Researcher: The target is thioredoxin from Bacillota: MMVEIKAEDAFQQAIAQDKVVVVKFFTTWCPDCHRIDPFMPDVEEAYKEKLTFVEVNRDTLPELSQSLEIMGIPSFVAFQNGKELIRFVSKLAKSREEIEQFLDRAIQVSEALKQA

The starting nanobody, numbered sequentially, is: QVQLQESGGGLVQAGGSLRLSCTTSGFKRLLYLVSWFRQAPGEEREFVGAIEVILGSTDYADSVKGRFTISRDNAKNTFYLQMNSLKTEDTAVYYCAADSSFPFDLRDPELWAYWGQGTQVTVSS

The predicted pose of the binder on its target:
Amino acid sequence: MMVEIKAEDAFQQAIAQDKVVVVKFFTTWCPDCHRIDPFMPDVEEAYKEKLTFVEVNRDTLPELSQSLEIMGIPSFVAFQNGKELIRFVSKLAKSREEIEQFLDRAIQVSEALKQA
Amino acid sequence: QVQLQESGGGLVQAGGSLRLSCTTSGFKRLLYLVSWFRQAPGEEREFVGAIEVILGSTDYADSVKGRFTISRDNAKNTFYLQMNSLKTEDTAVYYCAADSSFPFDLRDPELWAYWGQGTQVTVSS
Repeated sequence: MMVEIKAEDAFQQAIAQDKVVVVKFFTTWCPDCHRIDPFMPDVEEAYKEKLTFVEVNRDTLPELSQSLEIMGIPSFVAFQNGKELIRFVSKLAKSREEIEQFLDRAIQVSEALKQA
Repeated sequence: QVQLQESGGGLVQAGGSLRLSCTTSGFKRLLYLVSWFRQAPGEEREFVGAIEVILGSTDYADSVKGRFTISRDNAKNTFYLQMNSLKTEDTAVYYCAADSSFPFDLRDPELWAYWGQGTQVTVSS
């Protein structure tokens, strides 16, 4: 169950966690979001041990989204301890397989940075 | 502001070797991927290879596998393309590119956010 972040201070608090936080960016009108919405709850459940999921509506927080250079929707950005790890903003349409590969990579990057 | 600068291009005989460098600066995000592309006159930009910066894994175009190697310096701001067993068909302008985004299709130049200016490599027979 994905919580929507509606204020910039709440966003900063959410991404400050030690657990990796994956932010999904969407808009009010988002045809490609309809393609992922049916499977996203299952993906969130599968990754809940390692990842926290939140969402941001670009229309609600346009300055934040612009400062992060969120160009395509839906987009995903992984954060840990207030820092961006990796993002998936390069395609508009995203398949379940692509999203899961991104999530696996975010976990791998987090683990590699801890060993450094 | 993000900057990439290639160097190390030049003229080399077929069968020879050359090492290109790509110096990166101005990134405020963790750099996820660095790649090399090349473009011969009248052709589209062609994928050569890429390295995942943190994870260290690499991928190469079939035409260069076993001959070209991408590596990174210990200072983490310079990436190398070592080109061995060069052929005349390797003649091109070589570009480095970088992205903080997870690009599912590494081979599409339209998906890369930042580009260097290019360095000419000419392989003579």

Modeller: All structures and binding outcomes here are computed predictions, not measurements.

Researcher: What does L55T in the binder's CDR2 do?

Modeller: Predicted affinity falls. Leu55 lies against Arg105, Gln108 and Val109 on a target helix, whereas threonine meets only Ala112. The shorter, more polar side chain probably covers that surface less well.

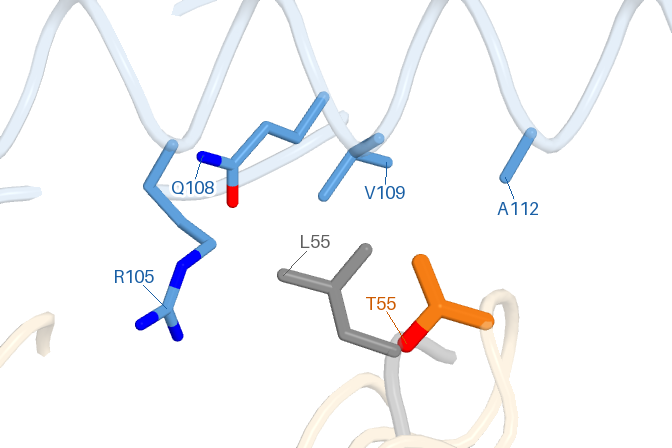
L55T beside target Arg105, Gln108, Val109 and Ala112, with the old side chain gray, the new one orange and target residues blue. Dashes in these pictures mark polar contacts in a single prediction; some don't hold up in repeat predictions, and the text doesn't count them.

Researcher: And L55R+S101I+L111N, spanning CDR2 and CDR3?

Modeller: The modelled interface deteriorates sharply, and the binder cannot be placed reliably. Arg55 might repel target Arg105, and isoleucine lacks the hydroxyl that bonds Ser101 to the backbone of target Arg87 and Val89. Leu111 only grazes target Ser90 beforehand. No single mutation can be blamed.

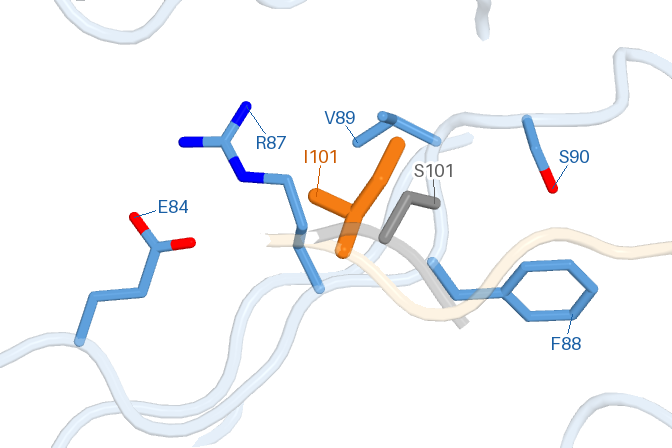
S101I laid onto the earlier pose, near target Arg87, Phe88 and Val89.

Researcher: What about shrinking a CDR3 side chain with F102V?

Modeller: It is predicted to be harmless but no gain, so the starting design remains the incumbent. The binder's Phe102 contacts target Ile86, Phe88, Gln101, Phe102 and Arg105. Valine keeps only Ile86 and the backbone hydrogen bond to target Arg87, while binder Phe104 picks up target Phe88, perhaps compensating.

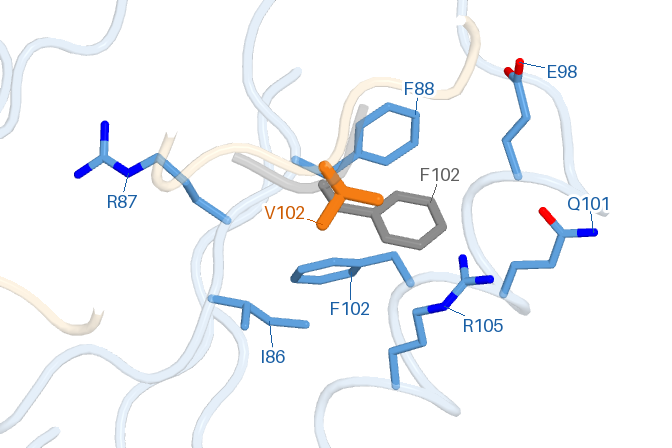
F102V among target Ile86, Arg87, Phe88, Phe102 and Arg105.

Researcher: How does S101N, next door, fare?

Modeller: Predicted binding is stronger, and this design becomes the incumbent. Asparagine keeps the hydrogen bond to the target's Val89 backbone and rests against Arg87 instead of bonding to its backbone. A compact polar side chain seems to suit this strand end.

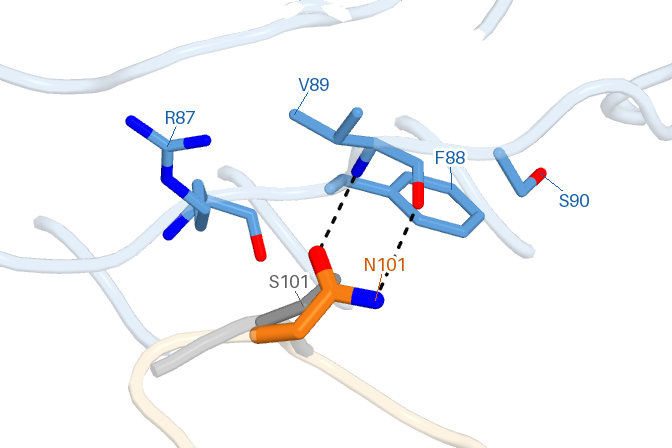
S101N beside target Arg87, Phe88, Val89 and Ser90.

Researcher: What if Y32F+S100N+F102I is added, across CDR1 and CDR3?

Modeller: The modelled interaction gets weaker. Binder position 32 loses its hydrogen bond to target Arg105 and gains contact with Val109. Asn100 exchanges a backbone bond with target Arg87 for a hydrogen bond to Glu84. Ile102 gains target Ile86 but gives up Phe88 and Gln101. These effects cannot be separated.

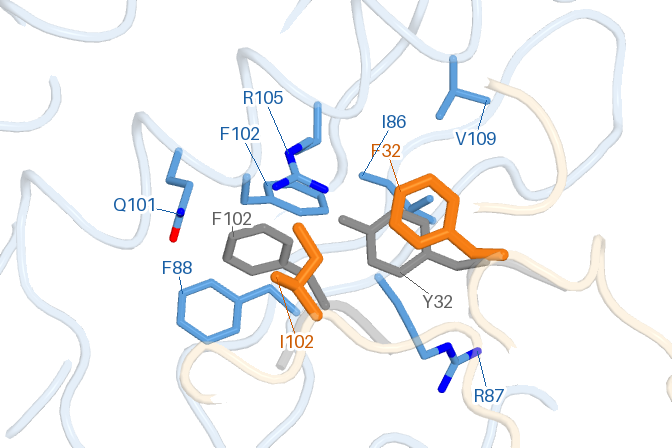
F102I and Y32F with target Ile86, Phe88, Gln101, Arg105 and Val109.

Researcher: And I54M in CDR2?

Modeller: That is predicted to be harmful. Ile54 touches Val109 and Leu113 on the target helix. Methionine keeps only Leu113, and binder Leu55 also loses Val109. The branched, less flexible isoleucine may fit this hydrophobic patch better.

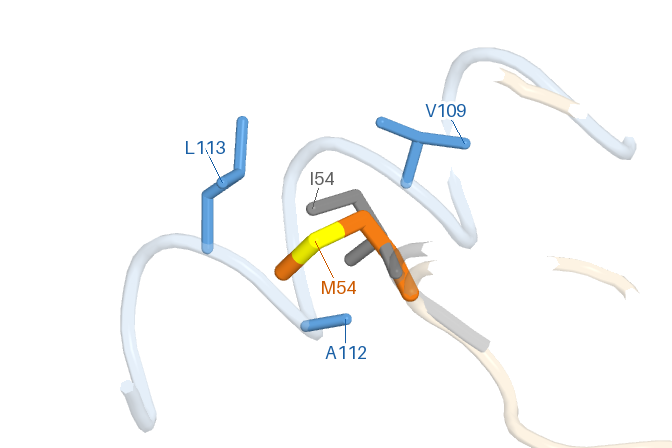
I54M against target Val109, Ala112 and Leu113.

Researcher: What comes of Y32F+P103F+D105N?

Modeller: Predicted affinity rises, and all three mutations carry forward. Phe32 stays on target Ile86 and leans against Arg105 instead of hydrogen bonding to it. CDR3 positions 103 and 105 make no lasting target contact before or after. Elsewhere, binder Lys28 gains a salt bridge to target Glu69 and binder Phe104 reaches target Gln101, although binder Ser100 loses its backbone bond. The benefit may come indirectly, through loop shape.

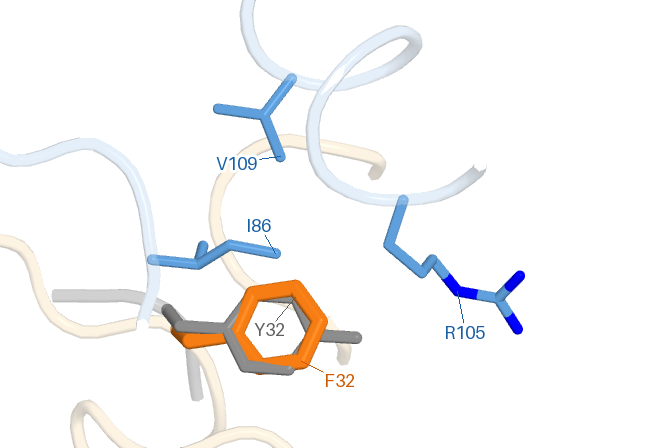
Y32F beside target Ile86, Arg105 and Val109.

Researcher: How about R29V in CDR1?

Modeller: Predicted binding is much weaker. Arg29 forms a salt bridge with target Glu69 and lies against Glu84 and Arg87, while valine retains only Glu84. Arginine's charge and reach apparently outweigh any repulsion from target Arg87.

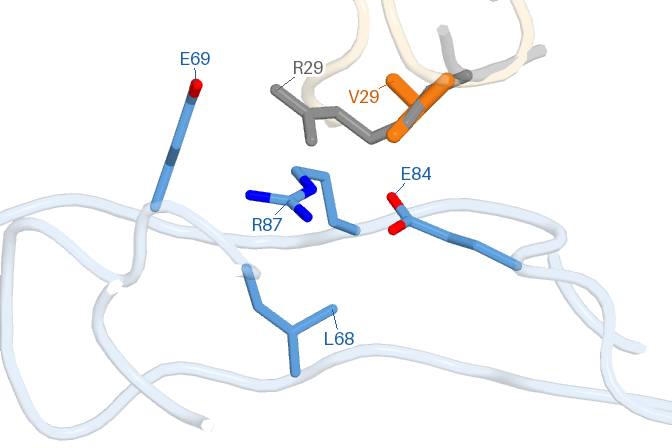
R29V near target Leu68, Glu69, Glu84 and Arg87.

Researcher: What happens with L30P+N101S+F102G?

Modeller: Predicted affinity falls steeply, and the pose shifts. Pro30 loses leucine's contact with target Leu85. Gly102 loses the helix contacts and the backbone bond to target Arg87, while Ser101 pairs with the backbone of target Val89 and Ser90. Proline's rigidity and glycine's flexibility could each disturb the alignment along the target strand.

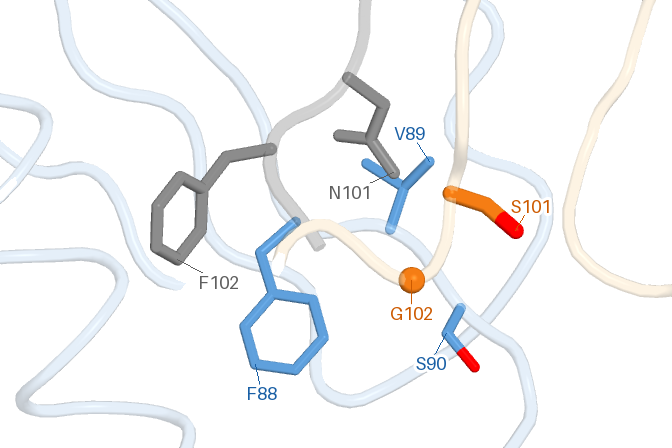
F102G and N101S near target Phe88, Val89 and Ser90, with the old binder laid onto the new pose.

Researcher: And R29W+I54M+N101E, one in each CDR?

Modeller: The modelled interaction gets far weaker. Trp29 spreads over target Leu68, Glu69, Glu84 and Arg87 but forms no salt bridge. Met54 keeps isoleucine's partners, and Glu101 leaves target Arg87 for Phe88, Val89 and Ser90. Given R29V, the lost positive charge is a plausible cause, though not isolated here.

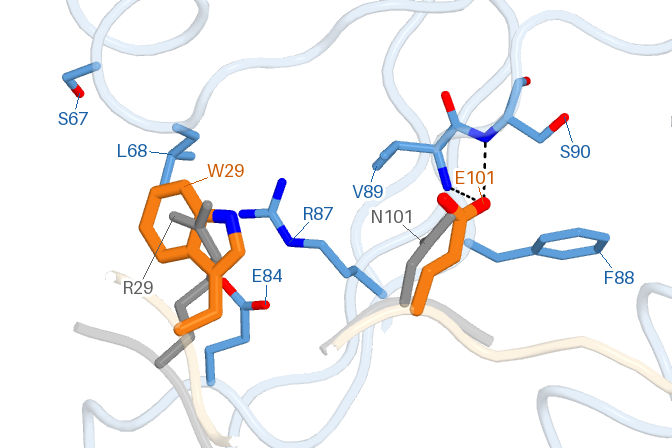
R29W and N101E with target Leu68, Glu84, Arg87, Val89 and Ser90.

Researcher: What does N101S+F102L+R107S do in CDR3?

Modeller: The modelled interface improves, making this the incumbent. Ser101 bonds to the backbone of both target Arg87 and Val89. Leu102 keeps its backbone bond and its contacts with target Phe102 and Arg105, shedding Phe88 and Gln101. Binder position 107 has no steady partner either way. Binder Leu55 gains target Arg105, and binder Ile54 loses target Leu113. Since serine alone is less favored than asparagine in the starting design, context may matter, and credit stays with the combination.

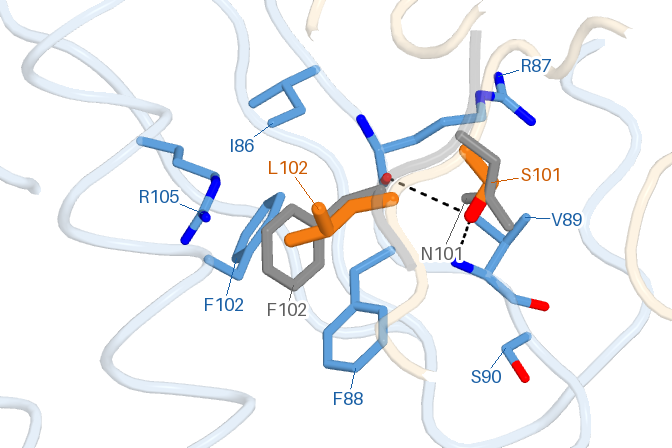
F102L and N101S beside target Arg87, Val89, Phe102 and Arg105.

Researcher: E52D keeps the charge in CDR2. How does it do?

Modeller: It is predicted to be very harmful. Aspartate preserves the salt bridge to target Arg105, but neither it nor binder Phe32 now packs against that arginine. Glutamate's extra methylene probably allows a snug fit that charge alone cannot supply.

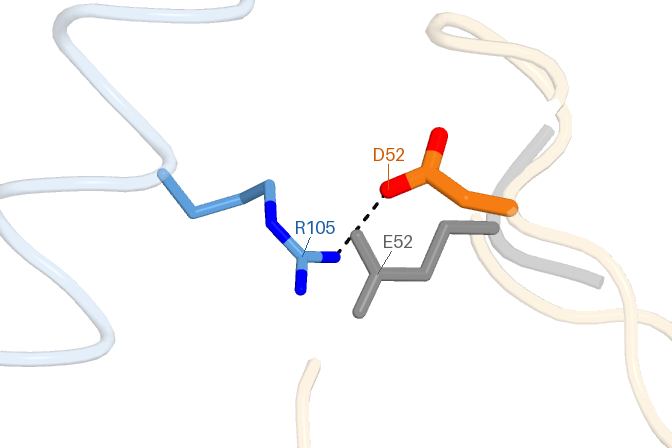
E52D facing target Arg105.

Researcher: What about F32V+S101H+F104R?

Modeller: Predicted binding is far weaker, with no dependable pose to inspect. In the incumbent, Phe32 covers target Ile86 and Arg105, Ser101 bonds to the target backbone, and Phe104 contacts target Phe88, Glu98 and Gln101. Removing both rings while enlarging the serine may undermine several footholds at once.

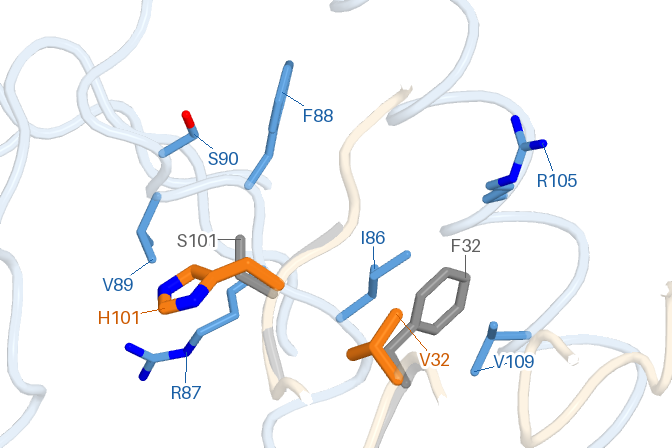
S101H and F32V laid onto the earlier pose, near target Ile86, Arg87, Val89 and Arg105.

Researcher: And the reversion F32Y by itself?

Modeller: Predicted affinity rises, so tyrosine joins the incumbent. It keeps the contact with target Ile86 and loses the one with Arg105. The contacts do not explain the gain.

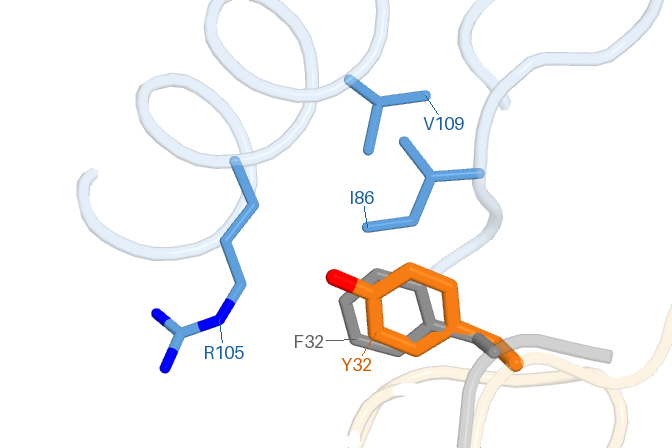
F32Y beside target Ile86, Arg105 and Val109.

Researcher: How does S100H+L102F+F103I fare in CDR3?

Modeller: The modelled interface deteriorates greatly. His100, like serine, only brushes target Arg87, and Ile103 loses faint contacts with target Phe88 and Ser90. The binder's Phe102 adds target Phe88 and Gln101, but binder Leu55, Ser101 and Phe104 lose packing against target Arg105, Arg87 and Phe88, respectively. Added bulk may displace neighbors.

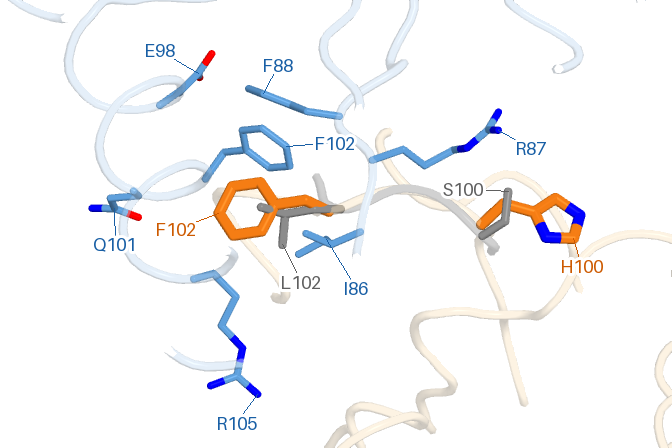
L102F and S100H among target Ile86, Arg87, Phe88, Gln101 and Arg105.

Researcher: Which design is best overall?

Modeller: The one carrying F102L+P103F+D105N+R107S, with Tyr32 and Ser101 restored. Its predicted binding is much stronger than the starting design's, and its interface is modelled with confidence.

Its sequence is: QVQLQESGGGLVQAGGSLRLSCTTSGFKRLLYLVSWFRQAPGEEREFVGAIEVILGSTDYADSVKGRFTISRDNAKNTFYLQMNSLKTEDTAVYYCAADSSLFFNLSDPELWAYWGQGTQVTVSS

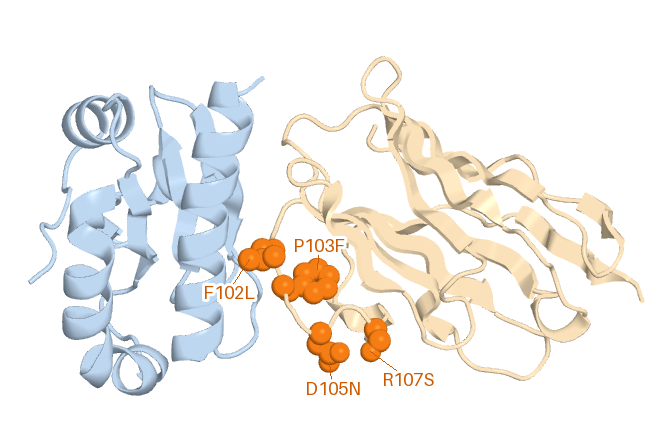
The final complex, with the target pale blue, the binder pale orange and side chains that differ from the start as orange spheres.

Researcher: What does this target want from a binder?

Modeller: The predictions favor a binder that grips both the strand around target Arg87 and the helix around target Arg105.

Along the strand, they favor a small polar serine or asparagine at binder position 101, bonding to the target backbone. Binder position 102 supplies a backbone bond and a hydrophobic side chain that need not be aromatic. Binder Phe104 covers target Phe88, and at binder position 32, over target Ile86, tyrosine is preferred to phenylalanine.

On the helix, binder Ile54 and Leu55 provide aliphatic packing around target Val109. Long charged side chains complete the interface: binder Arg29 for target Glu69 and Glu84, and binder Glu52 for target Arg105. The mutations at binder positions 103, 105 and 107 appear only in combinations, so their individual worth is unknown.

The predictions argue against removing the binder's Arg29 charge, shortening Glu52 or Leu55, or putting methionine at 54. Less certainly, because other mutations accompany them, they also disfavor glycine at 102 and bulky residues at 100 or 101.